# Minibinder variants against a DUF433 domain-containing protein

A proline set in a glycine-rich loop marked this site on the target, a DUF433 domain-containing protein. An 85-residue minibinder met the site with four strands.

Target sequence: MSSYRDRITLEPGKRGGKPCIRGLRITVYDVLDWLASGMSTEEIIEDFPQLTSEDIQAALAYAADRERHTAWVRAA

Starting binder sequence: MSKFARRILETLPEIEVYYPIDLNGVIFLGFRYKGFHANALEYKGKYYYYISKDGGYEEIIPGEFSSLDEFLKNLKKDLEILVNQ

All structures and effects were computed by comparing predicted complexes, and none was measured. Each variant carried one mutation and was compared with the working design, the best binder up to that point.

## Binder loops at the margin

Introducing G55I into the binder lowered its predicted affinity. Gly55 lay in a binder loop without steady target contact, and the variant could not be placed reliably, so contacts did not explain the loss. The loop may have needed the backbone freedom of glycine.

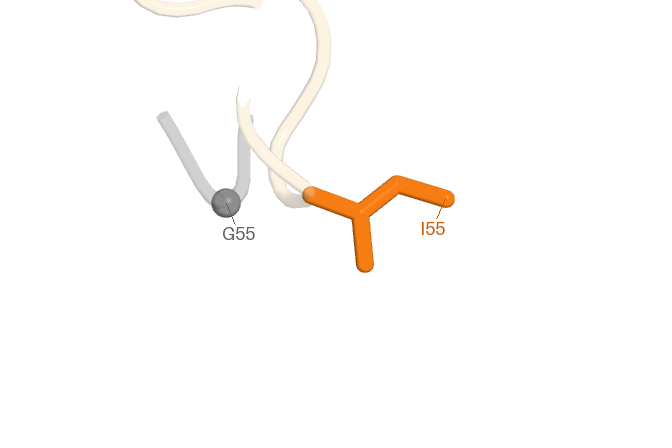
G55I is overlaid on the earlier pose, with the old residue gray and the new one orange; target residues, blue in close-ups, are too distant to appear. Throughout, dashed lines are the polar contacts of just the one model drawn; the discussion ignores those that don't recur across predictions.

With E14D, the binder's engagement with the target was predicted to be preserved. Both the loop glutamate and the shorter aspartate only grazed target Val73, so there was probably little to gain or lose. The working design kept Glu14.

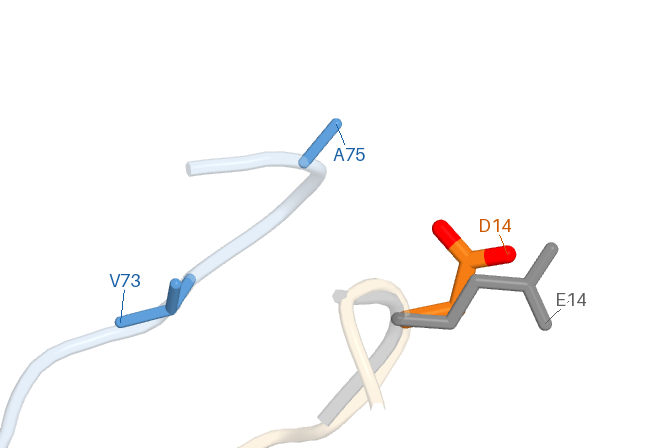
E14D is shown with target Val73 and Ala75.

## The target's glycine-rich loop and terminal strand

N39Y made modelled binding weaker. Asn39, on the binder's third strand, had hydrogen-bonded to the backbone of target Gly16, whereas the tyrosine variant had no dependable placement. A large ring probably could not reproduce the amide's short-range bond.

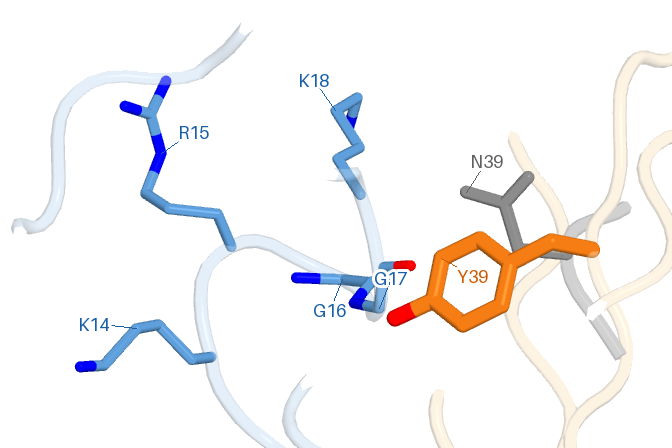
N39Y is overlaid on the earlier pose beside target Lys14 through Lys18.

The L41Y mutation hurt predicted binding. Leu41, on the same binder strand, had rested against target Pro12 and Gly17. The variant's position was uncertain, but tyrosine may have been too bulky for a spot so close to the target backbone.

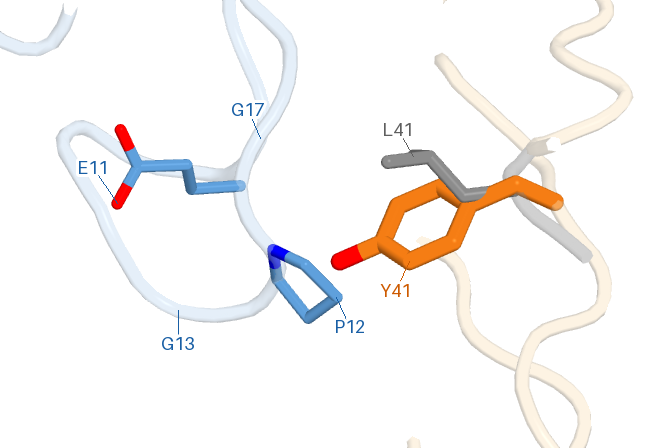
L41Y is shown with target Glu11, Pro12, Gly13 and Gly17.

Following I15W, computed affinity decreased relative to the working design. Ile15, in a binder loop, had only brushed target Val73, and tryptophan gave no trustworthy arrangement of the complex. So faint an original contact left the loss unexplained.

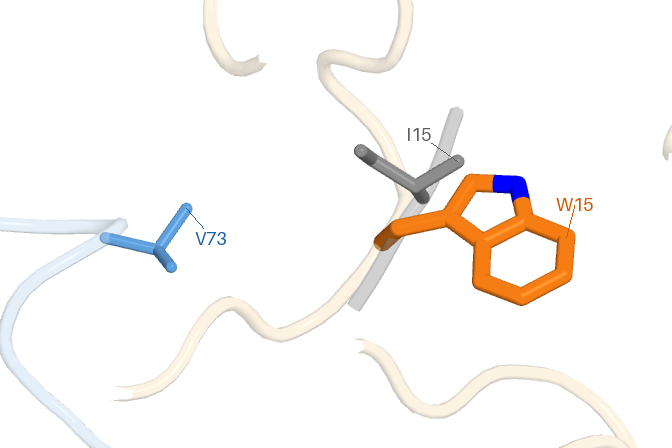
I15W is shown with target Val73.

The N39D variant was predicted to bind less strongly than the working design. No reliable complex emerged to show what replaced the bond from binder Asn39 to target Gly16. Aspartate matches asparagine in size but is charged and cannot donate a hydrogen bond, which suggested that the amide itself mattered.

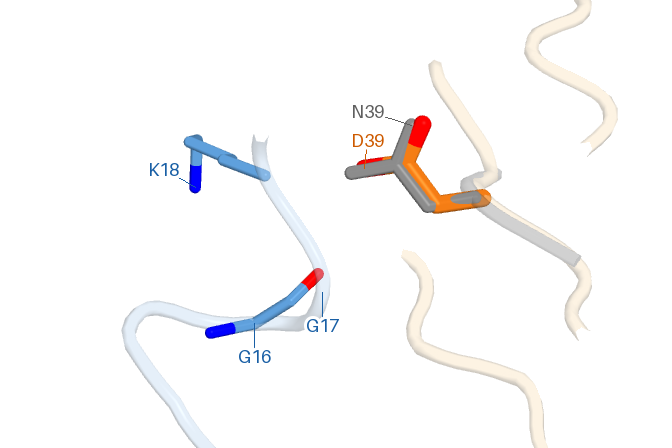
N39D is overlaid on the earlier pose beside target Gly16, Gly17 and Lys18.

Introducing Y50Q lowered the binder's predicted affinity. Tyr50, on its fourth strand, had lain across target Gly13, Gly16 and Gly17 and hydrogen-bonded to the Gly13 backbone. The variant could not be positioned with confidence. Glycines leave the backbone exposed to a flat ring, and glutamine probably covered that surface poorly.

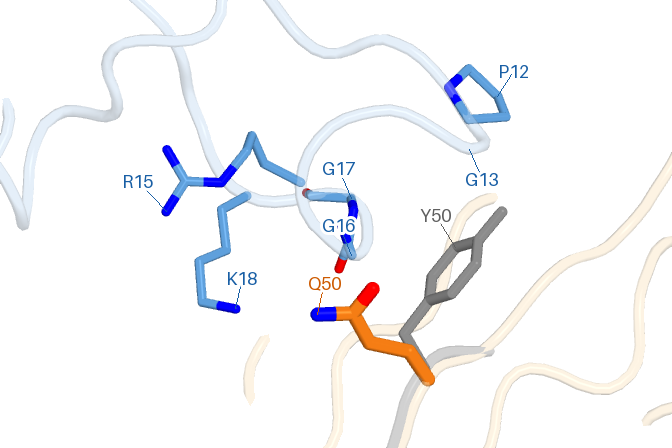
Y50Q is overlaid on the earlier pose near target Pro12, Gly13, Gly16 and Gly17.

When the binder took on N39T, its modelled engagement was impaired. As with tyrosine and aspartate here, the new contacts were uncertain. Threonine can donate a hydrogen bond, but its short, branched side chain may not have reached the backbone of target Gly16 as asparagine had.

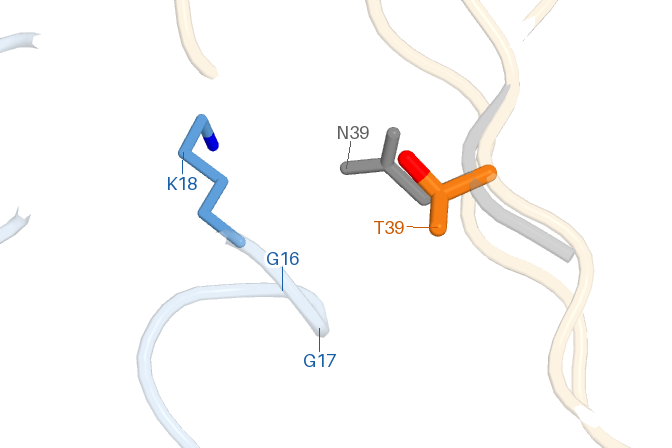
N39T is overlaid on the earlier pose beside target Gly16, Gly17 and Lys18.

In the prediction, Y50R made binding weaker. The variant had no well-defined position against the target glycines that binder Tyr50 had covered. Arginine and glutamine both offer hydrogen bonds from flexible side chains, so the two results pointed to a need for tyrosine's rigid ring.

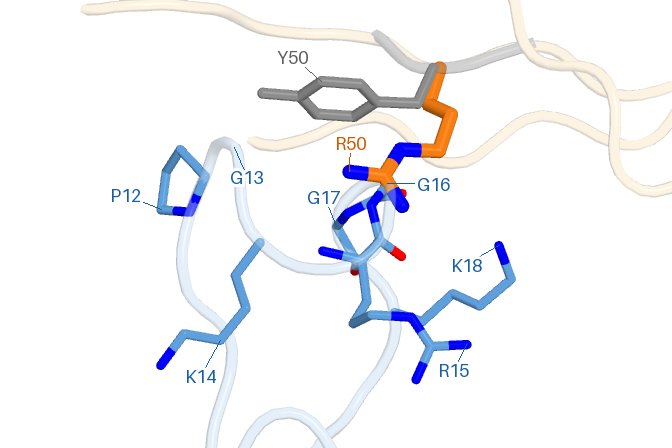
Y50R is overlaid on the earlier pose beside target Pro12 through Lys18.

## The binder's first strand and adjoining loop

The Y19R mutation was about neutral for computed binding and was not kept. Binder Tyr19 had bonded through its backbone to target Arg66 and leaned on target His69. Arginine retained both contacts and added a backbone-to-backbone hydrogen bond with His69. Reliance on the main chain may have made this position tolerant.

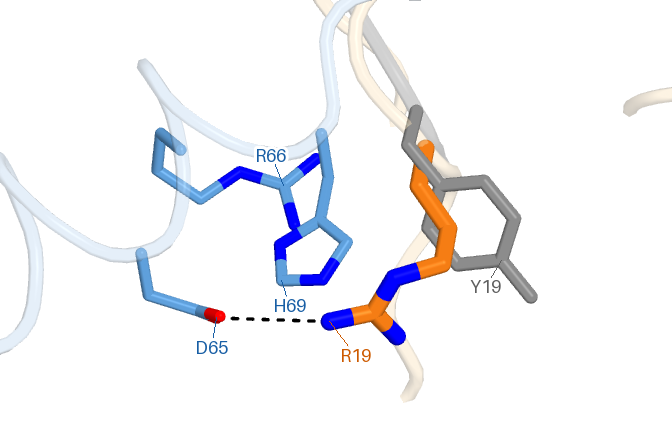
Y19R is shown with target Asp65, Arg66 and His69.

Predicted affinity increased with D22T, which entered the working design. Asp22, on the binder's first strand, had scarcely reached target Arg5, while Thr22 hydrogen-bonded to it through the binder backbone. Binder Asn24 also gained a hydrogen bond to the backbone of target Leu10. Threonine favors strands and may have steadied this stretch.

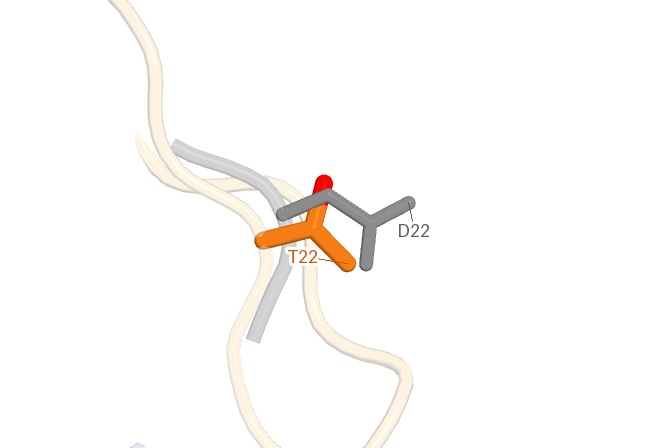
D22T is shown with no target residue near enough to draw.

The N24E variant was modelled as binding far less strongly than the working design. Asn24, in a binder loop, had sat against target Thr9 and bonded to the Leu10 backbone, but the glutamate variant found no reliable placement. A longer, charged side chain with no hydrogen-bond donor probably suited that backbone poorly.

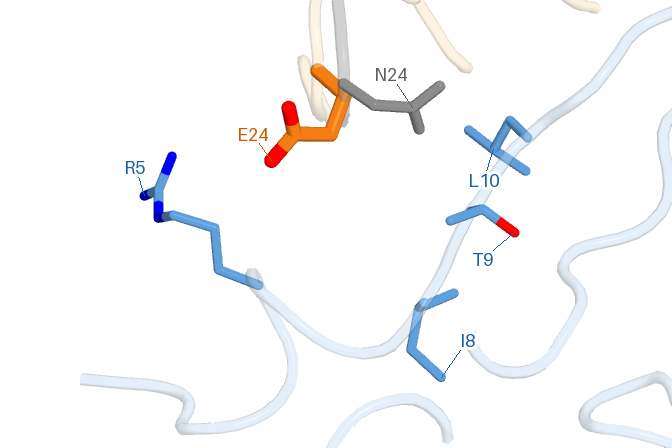
N24E is shown with target Arg5, Ile8, Thr9 and Leu10.

## Around target Leu10 and the helices

Introducing G30E raised the binder's predicted affinity, and the mutation was carried forward alongside D22T. Gly30, on the binder's second strand, had made no steady contact, and Glu30 only skimmed target Tyr29 and Tyr62. Those touches hardly explained the gain. Replacing glycine, a poor strand former, may have firmed up the sheet.

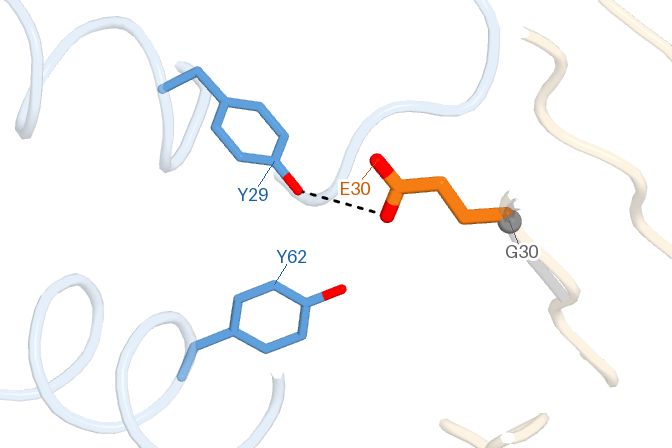
G30E is shown with target Tyr29 and Tyr62.

With F28H, engagement was predicted to be impaired. Histidine still met target Leu10 from the binder's second strand, as phenylalanine had, but binder Asn24 and Asn39 lost their hydrogen bonds to the backbones of target Leu10 and Gly16. The smaller, more polar ring may have altered how the sheet sat.

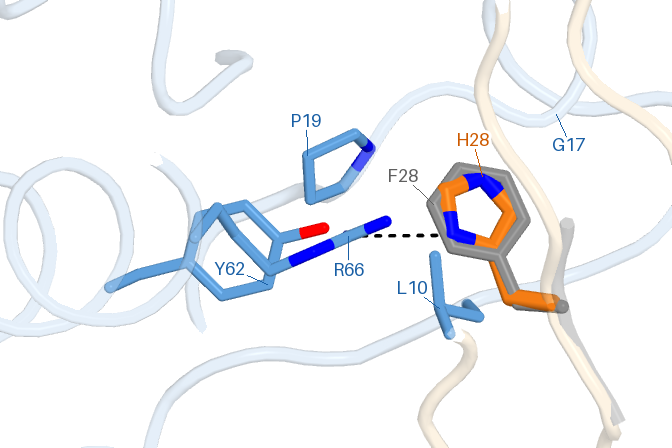
F28H is shown with target Leu10, Gly17, Pro19, Tyr62 and Arg66.

Y19N left modelled binding little different, and the working design retained tyrosine. Asparagine kept the bond from the binder backbone to target Arg66. It also lay against target His69 and bonded to that residue's backbone through both main chain and side chain. As with arginine, extra hydrogen bonding brought no clear benefit.

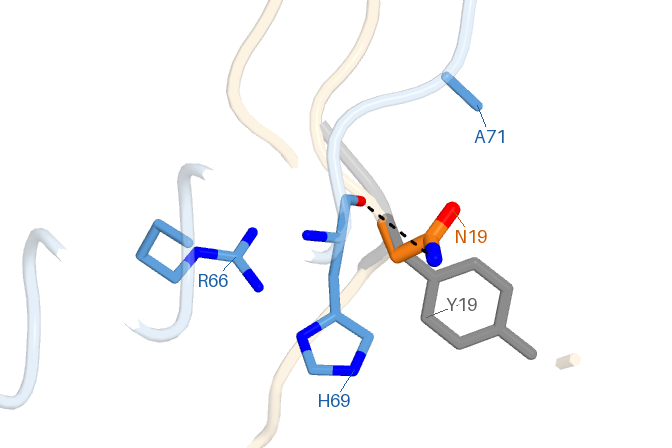
Y19N is shown with target Arg66, His69 and Ala71.

The F28V mutation hurt predicted binding severely. Valine preserved the contact with target Leu10, but binder Asn24 lost its bond to the Leu10 backbone, and binder Leu41 came away from target Gly17. Together with F28H, this suggested that a large nonpolar ring here supported the neighboring contacts, and that hydrophobicity alone was insufficient.

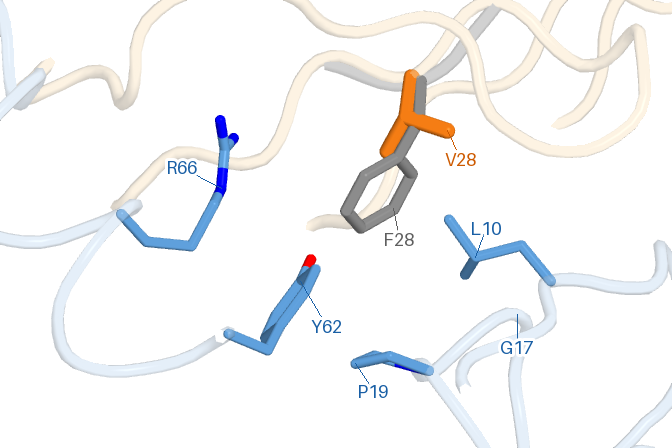
F28V is shown with target Leu10, Gly17, Pro19, Tyr62 and Arg66.

## The strand pairing and the sheet face

Computed affinity increased greatly with V17S, which joined the working design. Val17, on the binder's first strand, had paired backbone to backbone with target Ala71, whereas Ser17 rested against target Trp72. Binder Tyr18 took over the backbone pairing with Ala71 and packed against it, and binder Glu16 paired with target Val73.

In exchange, binder Tyr19 lost its backbone bond to target Arg66, binder Ile21 left that arginine, and binder Asn24 lost its bond to target Leu10. The pattern suggested that the strand pairing had slipped by one residue, perhaps because the small serine fitted more easily beside the tryptophan.

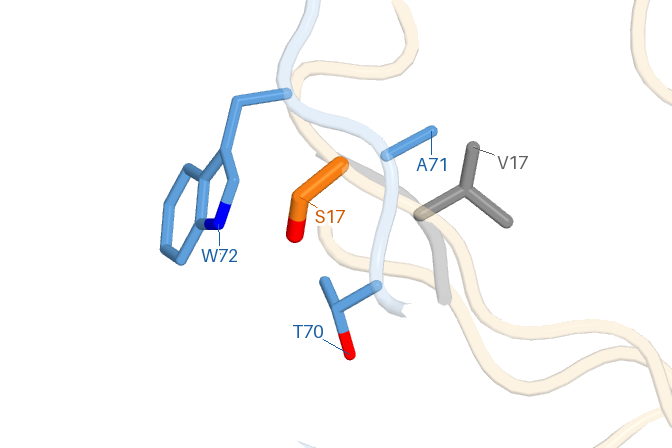
V17S is shown with target Thr70, Ala71 and Trp72.

The N39S variant was expected to bind less strongly than the working design. Binder Asn39 had bonded to the backbone of target Gly16 and lain against Gly17, while serine hardly reached either. Binder Glu30 also lost the packing it had by then made against target Arg66. Serine was probably too short, in keeping with a preference for asparagine's reach and amide group.

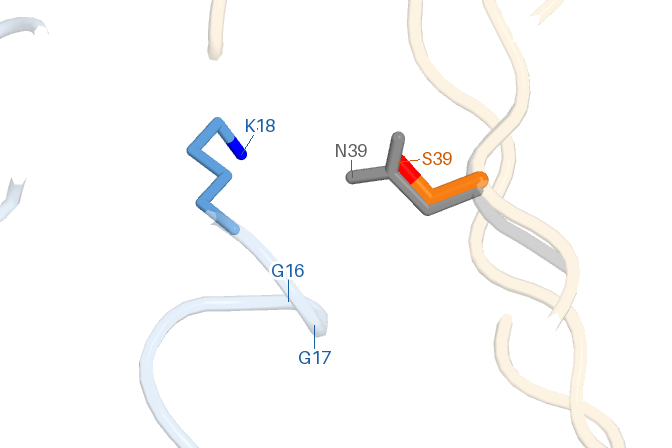
N39S is shown with target Gly16, Gly17 and Lys18.

Introducing T22D kept predicted affinity about the same, so Thr22 stayed in the binder. The restored aspartate made the same backbone hydrogen bond to target Arg5 as threonine. Threonine's earlier advantage thus seemed to depend on context, having faded once G30E and V17S were present.

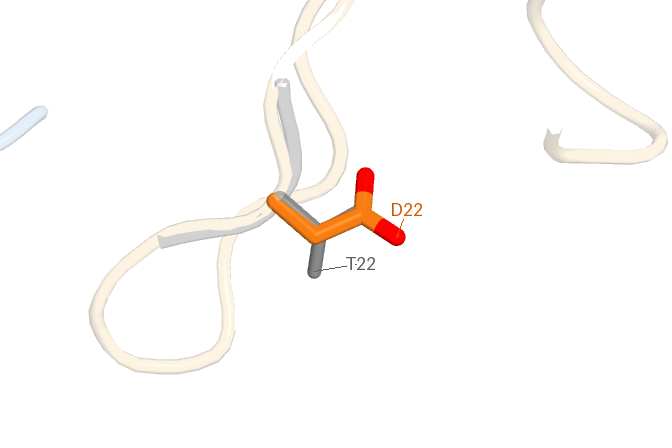
T22D is shown with no target residue near enough to draw.

## The whole interface

The best design combined V17S, D22T and G30E. It ranked far above the start, and its interface was predicted with confidence.

Final binder sequence: MSKFARRILETLPEIESYYPITLNGVIFLEFRYKGFHANALEYKGKYYYYISKDGGYEEIIPGEFSSLDEFLKNLKKDLEILVNQ

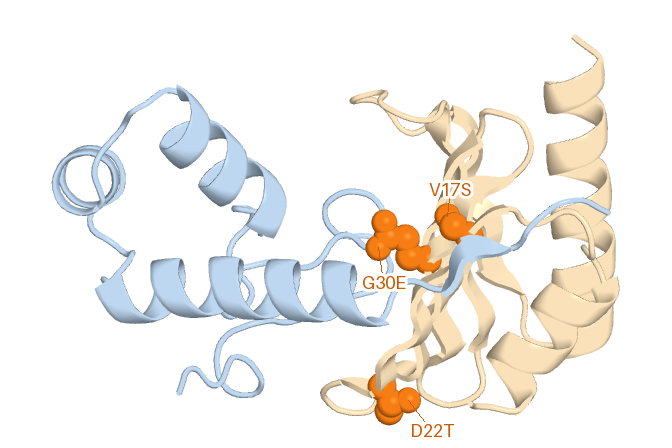
The final complex is shown with the target pale blue, the binder pale orange and the side chains that differ from the start as orange spheres.

The predictions favored a binder sheet fitted closely to the target's glycine-rich loop. The binder's Asn39 amide and Tyr50 phenol bonded to exposed backbone there, while its Leu41, Tyr43, Tyr48 and Tyr50 gathered around target Pro12. Target Leu10 was covered by the binder's nonpolar Leu23, Val26 and Phe28, with the large ring preferred at position 28.

Along the binder's first strand, the models favored a small serine at 17, with Glu16 and Tyr18 pairing with the backbones of target Val73 and Ala71. They also preferred glutamate to glycine at binder position 30, which ended in a salt bridge with target Arg66. Binder positions 14 and 19 tolerated the mutations tried, as did 22 in the final setting.

The changes to avoid, on these predictions, were replacing the binder's Asn39 or Tyr50, shrinking Phe28 or making it polar, placing glutamate at 24, and adding bulk at 15, 41 or 55.